# Designing a minibinder for the response regulator SirA

The target is the response regulator SirA from Alteromonadaceae, possibly a single domain of it.

Target sequence: MSHKIDARGLKCPMPLLKLKLAVKKCQSGDNISLLVSDPASSIDVRRWANKMGYIVDTVKIDQTQTQIFVQI

Starting binder sequence: ESIEEKFEELFEEVSEEAREYFEEHGIDADFDDDDFQFHLRFFAGAVFLYREEGMDPDELYEVLKEMFEGEDSKNVRALKEFIDAYYELLAQ

Predicted complex (target, then binder):
């Protein structure tokens, strides 16, 4: 199942908190798509996802927006 | 007022409430510790999501509990006590 989270305009730690909430509803093989505009949140999400062993990819959409994909 | 400004105001409010709670109960916490500040900010985020987006406080608490797993320090214990007391106030 794929979850989409729009966390633009939110600063650390709210994007990570929203991600953690979504992950609790996920099963192995699910994907989460997280959209952020706070650079610190991109770092936090990548660090946390790596610690948990999830696959994380980031794609910078423009100067202010980053799309983060997390494979559970 | 932007979402960022609303959150920062809430974080200041939560921080002040934590300081007052610790002083009132004689709790020794290292308030300037970086990890303590991060966790306190994380808790303020949960309060914000509850107030502004109506998220279920029980689901939010389940995520917050992860902060206390595995680590047993005076700061972790102090923060947990404050969070639990705060949740009691929400139930009123």
């Amino acid at each position: 199942m794929s979850h989409k989270i729009d966390a633009r305009g939110l600063k650390c730690p709210m994007p990570l908190l929203k991600l953690k909430l979504a992950v609790k509803k996920c099963q192995s093989g699910d994907n989460i798509s997280l959209l952020v505009s706070d650079p610190a949140s991109s770092i936090d999400v990548r660090r946390w996802a790596n610690k948990m062993g999830y696959i994380v990819d980031t794609v910078k959409i423009d100067q202010t927006q980053t799309q983060i994909f997390v494979q559970i | 007022e932007s979402i960022e400004e609303k959150f920062e105001e809430l974080f200041e409010e939560v921080s002040e409430e934590a300081r007052e709670y610790f002083e009132e109960h004689g709790i020794d916490a290292d308030f300037d510790d970086d990890d303590f500040q991060f966790h306190l900010r994380f808790f303020a985020g949960a309060v914000f999501l509850y107030r502004e987006e109506g998220m279920d406080p029980d689901e939010l608490y389940e995520v917050l509990k992860e902060m206390f797993e595995g680590e047993d320090s005076k700061n972790v214990r102090a923060l947990k006590e404050f969070i639990d007391a705060y949740y009691e106030l929400l139930a009123q």

Every structure and outcome here is computed, and none has been confirmed by experiment.

## Helix 2 and the target's Pro13 region

Q: In the binder's helix 2, Phe42 rests against the target's Pro13, Leu17 and Lys20. What follows from changing phenylalanine 42 to alanine?

A: Predicted binding is improved, and this becomes the working design. Ala42 only grazes Pro13 and Leu17. The binder's Leu49 gains contact with the target's Met14, and its Glu59 with Leu21, while other contacts lapse, including Arg41's hydrogen bond to the target's Cys12 backbone. The ring may have been too bulky to let the helices settle.

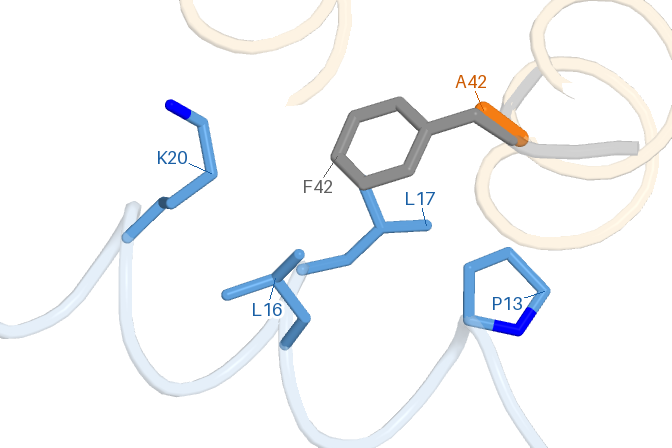
Phenylalanine 42 to alanine near the target's Pro13, Leu17 and Lys20, with the old side chain gray, the new one orange and target residues blue. These views use one predicted model apiece and draw its polar contacts as dashes; only those that persist from model to model count as bonds in the text.

Q: On the same helix, Arg41 brushes the target's Cys12 and Pro13, and Gly45 brushes Met14 and Leu17. What about changing arginine 41 to tyrosine and glycine 45 to valine?

A: Predicted binding is greatly reduced, and the working design stays. The binder cannot be placed reliably, so its new contacts are unknown. Valine may crowd a close approach that glycine allows, but the tyrosine could equally be responsible.

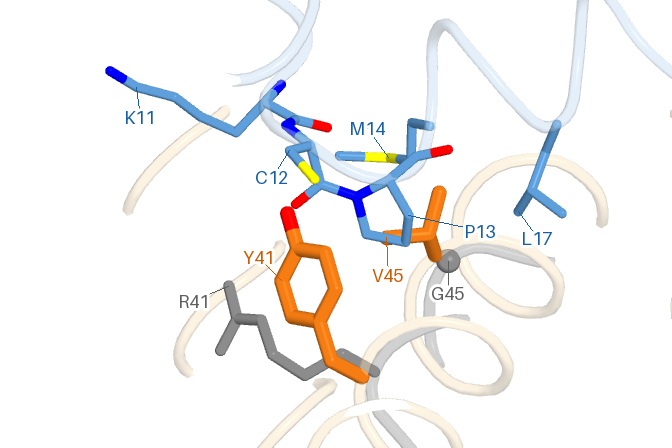
Arginine 41 to tyrosine and glycine 45 to valine, laid onto the earlier pose beside the target's Cys12, Pro13, Met14 and Leu17.

## Helices 1 and 3 on either side

Q: Ile3, in the binder's helix 1, lightly touches the target's loop residues Gly9 and Leu10. How does changing isoleucine 3 to glutamate fare?

A: It reduces predicted binding and is set aside. Glu3 just reaches Leu10 and finds no charged partner. Elsewhere the binder gains some contacts and loses Glu59's packing on the target's Leu21. An unpaired charge next to the binder's already negative Glu4 may be the cost.

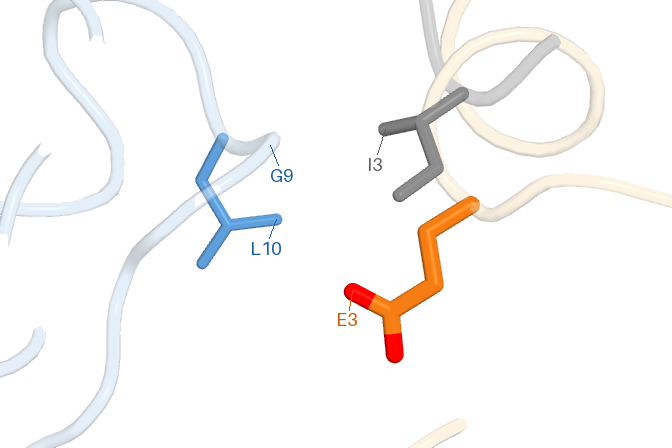
Isoleucine 3 to glutamate beside the target's Gly9 and Leu10.

Q: The binder's loop residue Met55 lies against the target's Lys18, and Val63 in helix 3 against Lys20 and Leu21. Suppose we change methionine 55 to tryptophan and valine 63 to alanine?

A: Predicted binding is reduced, with no dependable model of the complex, and neither change is kept. Tryptophan may be too large for its place, or alanine too short to cover Leu21.

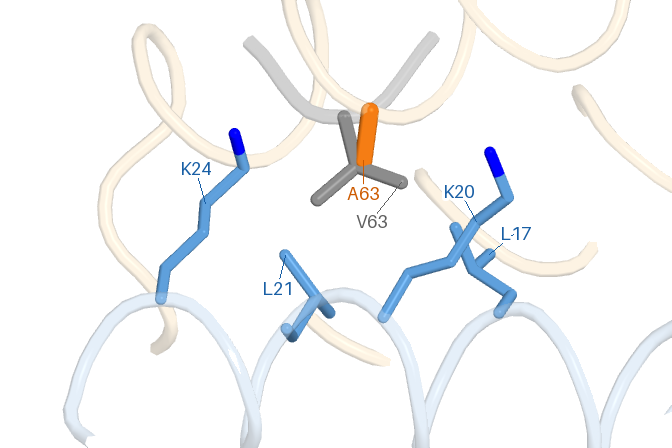
Valine 63 to alanine facing the target's Leu17, Lys20, Leu21 and Lys24.

Q: Also in helix 3, Leu60 skims the target's Leu21 and Glu62 skims Lys24. What comes of changing leucine 60 to glutamine and glutamate 62 to aspartate?

A: A large reduction in predicted binding rules the pair out, and the binder's position becomes uncertain. Glutamine brings a polar group to a hydrophobic spot, while aspartate shortens the reach toward a lysine and suits helices less well. Either could matter.

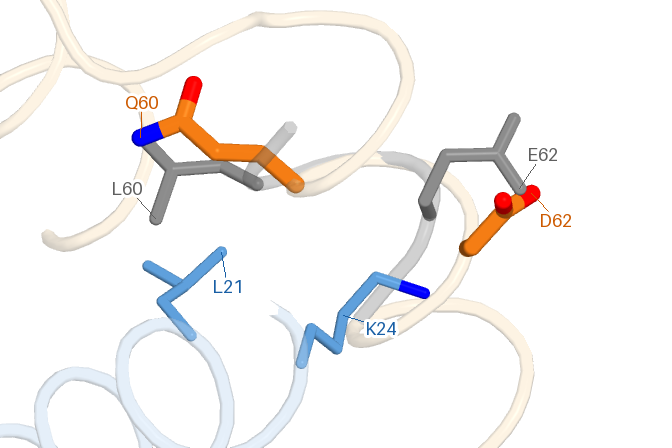
Leucine 60 to glutamine and glutamate 62 to aspartate near the target's Leu21 and Lys24.

Q: Back in helix 1, Ile3 grazes the target's Gly9 and Leu10, while Glu4 lies against Lys11 and forms a salt bridge with it. What if we change isoleucine 3 to glutamate and glutamate 4 to glutamine?

A: Predicted binding is improved, and both changes enter the working design. Glu3 now packs against Leu10 and pairs with the target's Lys18. Gln4 contacts Leu10 and Lys11 and hydrogen-bonds to the Lys11 backbone, and the binder's Phe38 settles onto Cys12 and Pro13. Since Glu3 alone was unfavorable, the change at position 4 makes the difference, perhaps because removing a neighboring negative charge lets Glu3 find its partner.

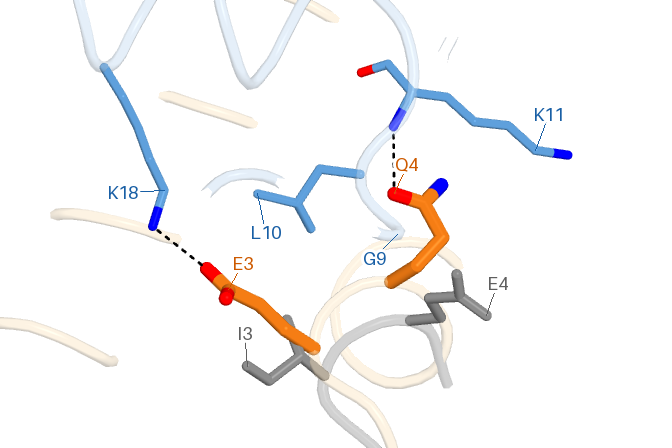
Isoleucine 3 to glutamate and glutamate 4 to glutamine near the target's Leu10, Lys11 and Lys18, with the old binder laid onto the new pose.

## Leu21 and the lysines of the target's helix

Q: Glu53 in the binder's helix 2 forms a salt bridge with the target's Lys18, and Val63 now contacts Leu17, Lys20, Leu21 and Lys24. What is the effect of changing glutamate 53 to glutamine and valine 63 to isoleucine?

A: The pair improves predicted binding and is carried forward. Gln53 only brushes Lys18, and Ile63 sits against Lys20, Leu21 and Lys24. Isoleucine's extra carbon may fit better among the leucine and the lysines' hydrocarbon stems, and the bridge from position 53 may be dispensable now that the binder's Glu3 pairs with Lys18. Neither change can be credited separately.

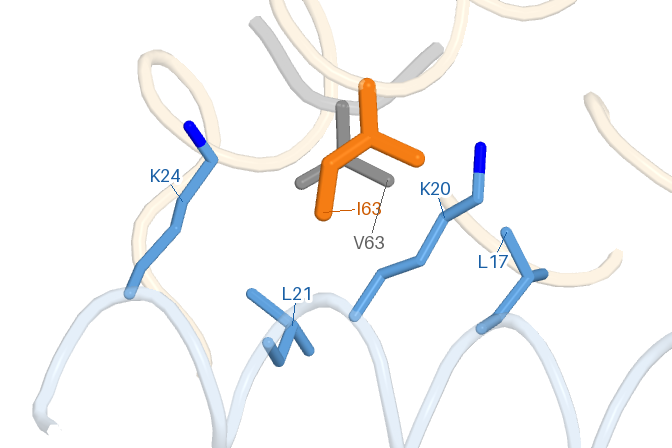
Valine 63 to isoleucine among the target's Leu17, Lys20, Leu21 and Lys24.

Q: Glu59 in helix 3 leans on the target's Lys24 and makes a salt bridge with Lys25. How does the binder respond to changing glutamate 59 to aspartate?

A: Predicted binding is reduced, so Glu59 stays in the working design. Asp59 still touches Lys24, but the bridge disappears, as does the packing of the binder's Phe38 on the target's Pro13. Aspartate is one carbon shorter and probably cannot reach Lys25.

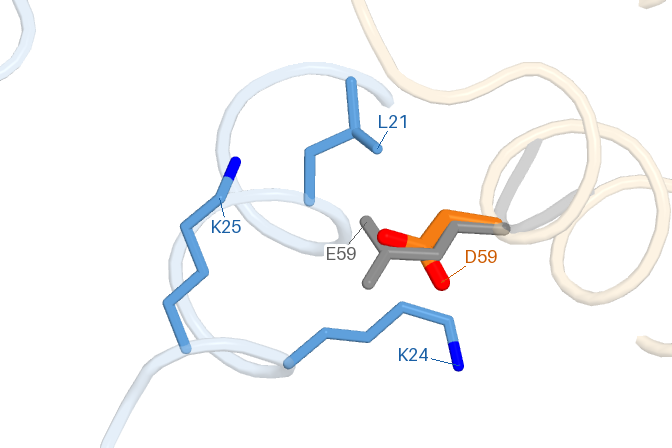
Glutamate 59 to aspartate near the target's Leu21, Lys24 and Lys25.

Q: The binder's Arg41 rests on the target's Pro13, and Glu66 in helix 3 forms a salt bridge with Lys20. What about changing arginine 41 to histidine and glutamate 66 to histidine?

A: These changes greatly reduce predicted binding and are dropped. No trustworthy arrangement of the complex emerges. Histidine is usually neutral and less flexible than either original residue, so both the packing and the charge pair could suffer.

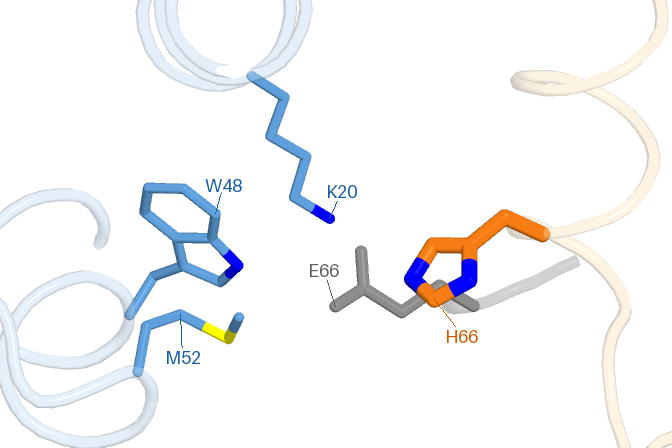
Glutamate 66 to histidine near the target's Lys20, Trp48 and Met52.

Q: The binder's Gln53 grazes the target's Lys18, while Ile63 covers Lys20, Leu21 and Lys24. What happens on changing glutamine 53 to alanine and isoleucine 63 to proline?

A: Predicted binding is sharply reduced, the binder has no clear placement, and the working design stands. Proline lacks the backbone hydrogen that a helix needs, so distortion of helix 3 is the likelier cause, though the alanine is not tested separately.

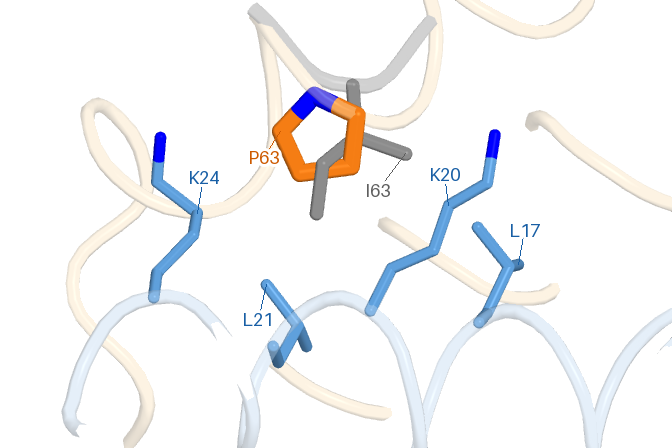
Isoleucine 63 to proline facing the target's Leu17, Lys20, Leu21 and Lys24.

Q: The binder's Ala42 sits lightly on the target's Pro13 and Leu17, and Glu66 pairs with Lys20. Where does changing alanine 42 to glycine and glutamate 66 to methionine lead?

A: It leads to greatly reduced predicted binding and an unreliable complex, so neither change survives. Glycine may loosen helix 2, and methionine cannot form a salt bridge. The two effects cannot be told apart here.

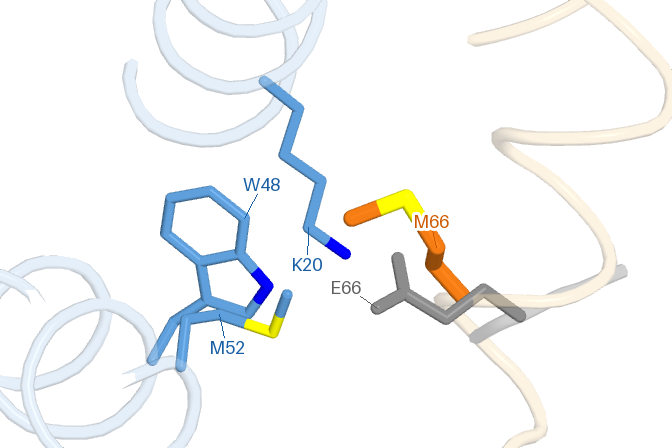
Glutamate 66 to methionine near the target's Lys20, Trp48 and Met52.

Q: Glu59 touches the target's Lys24 and bridges to Lys25, whereas Val76 in the binder's helix 4 has no lasting target contact. What results from changing glutamate 59 to aspartate and valine 76 to leucine?

A: Predicted binding is improved, making this the working design. Asp59 again touches Lys24 without the bridge, and Leu76 makes no lasting target contact either. Because Asp59 alone was unfavorable in the same background, Leu76 accounts for the turnaround. The contacts do not explain it, though leucine favors helices more than valine does and may steady the fold.

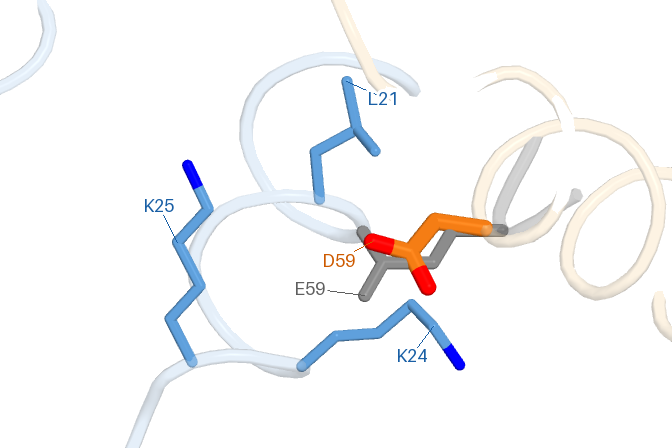
Glutamate 59 to aspartate beside the target's Leu21, Lys24 and Lys25.

## Helix 1 and the edges of the interface

Q: Phe7 in the binder's helix 1 presses against the target's Met14, while the loop residue Ala29 has no regular target contact. What if we change phenylalanine 7 to alanine and alanine 29 to valine?

A: Predicted binding is reduced, and the working design is retained. Ala7 hardly reaches Met14, and Val29 adds no contact. Aromatic rings pack well against methionine, so losing the ring is a plausible cause.

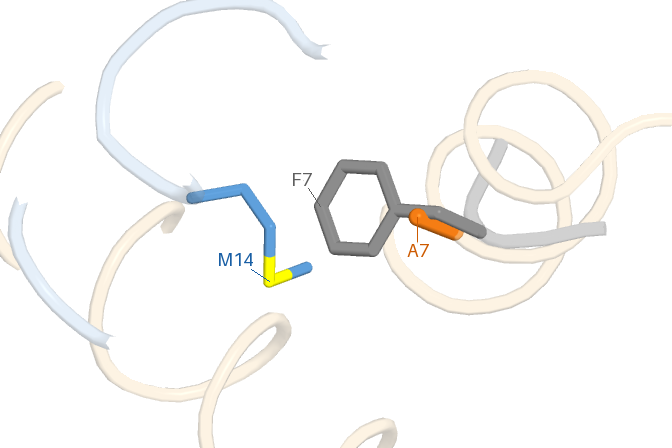
Phenylalanine 7 to alanine beside the target's Met14.

Q: Glu12 in helix 1 has no persistent target contact, and Glu66 now only brushes the target's Lys20. How does changing glutamate 12 to alanine and glutamate 66 to aspartate turn out?

A: The pair is discarded, with predicted binding greatly reduced. Ala12 remains out of contact, and Asp66 actually forms a salt bridge with Lys20. The contacts do not account for this result, which shows that a new charge pair need not make a design better.

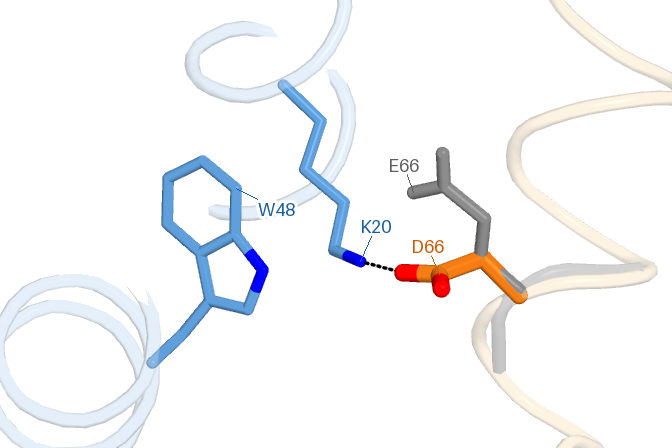
Glutamate 66 to aspartate near the target's Lys20 and Trp48.

Q: The binder's Gln4 contacts the target's Leu10 and Lys11 and hydrogen-bonds to the Lys11 backbone. What does changing glutamine 4 to glycine do?

A: Predicted binding is essentially unchanged, and the working design keeps Gln4. Gly4 only skims Gly9 and Leu10, while the binder's Arg41 gains a hydrogen bond to the target's Cys12 backbone, which may compensate. The earlier benefit at position 4 may therefore owe more to removing glutamate than to adding glutamine.

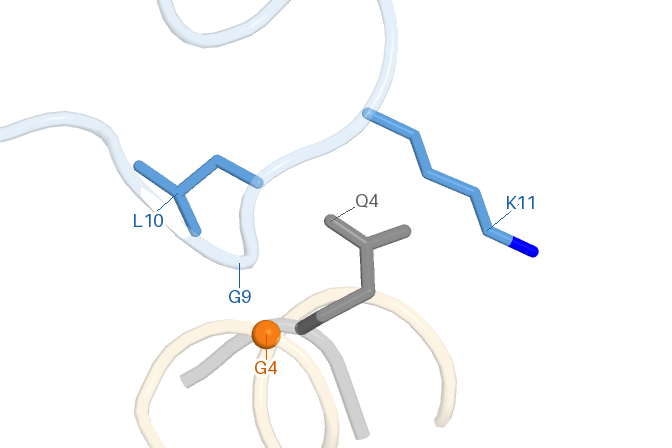
Glutamine 4 to glycine beside the target's Gly9, Leu10 and Lys11.

Q: The binder's Phe7 lies against the target's Met14. What follows from changing phenylalanine 7 to alanine by itself?

A: Predicted binding is greatly reduced, so Phe7 stays. Ala7 makes only faint contact with Met14, and with no accompanying change the loss belongs to this position, probably through the missing hydrophobic packing. The contacts do not show why the loss was milder alongside the binder's Val29.

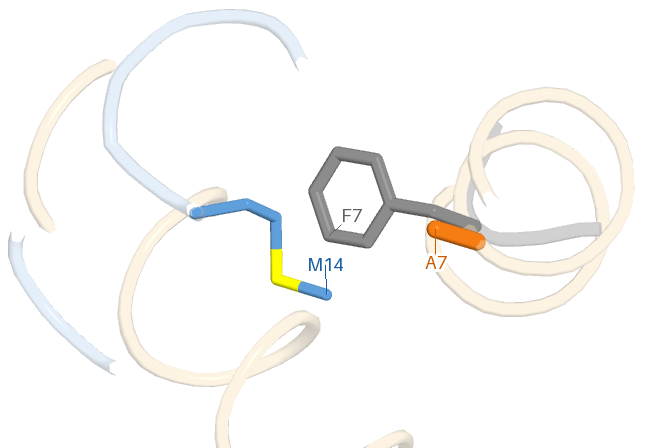
Phenylalanine 7 to alanine next to the target's Met14.

## The whole interface

The best design overall is the working design, which carries Glu3, Gln4, Ala42, Gln53, Asp59, Ile63 and Leu76. Its predicted binding is greatly improved over the start, and its interface is modelled with confidence.

Final binder sequence: ESEQEKFEELFEEVSEEAREYFEEHGIDADFDDDDFQFHLRAFAGAVFLYREQGMDPDDLYEILKEMFEGEDSKNLRALKEFIDAYYELLAQ

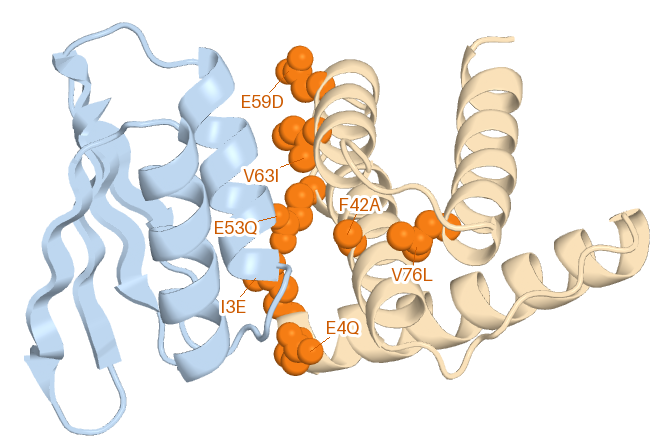
The final complex, with the target pale blue, the binder pale orange and the side chains that differ from the start as orange spheres.

The predictions favor hydrophobic cover along the target's Pro13, Met14, Leu17 and Leu21. The clearest need is a large side chain such as the binder's Phe7 against Met14, joined there by Phe48 and Leu49. The binder's Phe38 and Arg41 cover Pro13, while its Met55, Leu60 and Ile63 surround Leu21. Position 42 is better as alanine than as phenylalanine.

Around this core, the favored design sets acidic residues against the target's lysines, Glu3 with Lys18 and Glu62 with Lys24. With Glu3 present, position 4 does best uncharged. Away from the interface, Leu76 helps alongside Asp59, a residue that is unfavorable on its own.

The predictions argue against stripping the ring from Phe7 or restoring bulk at position 42. They also suggest avoiding proline in helix 3, a larger side chain at 45, a polar one at 60, and replacement of Arg41 or Glu66, although each of these is tested only together with another change.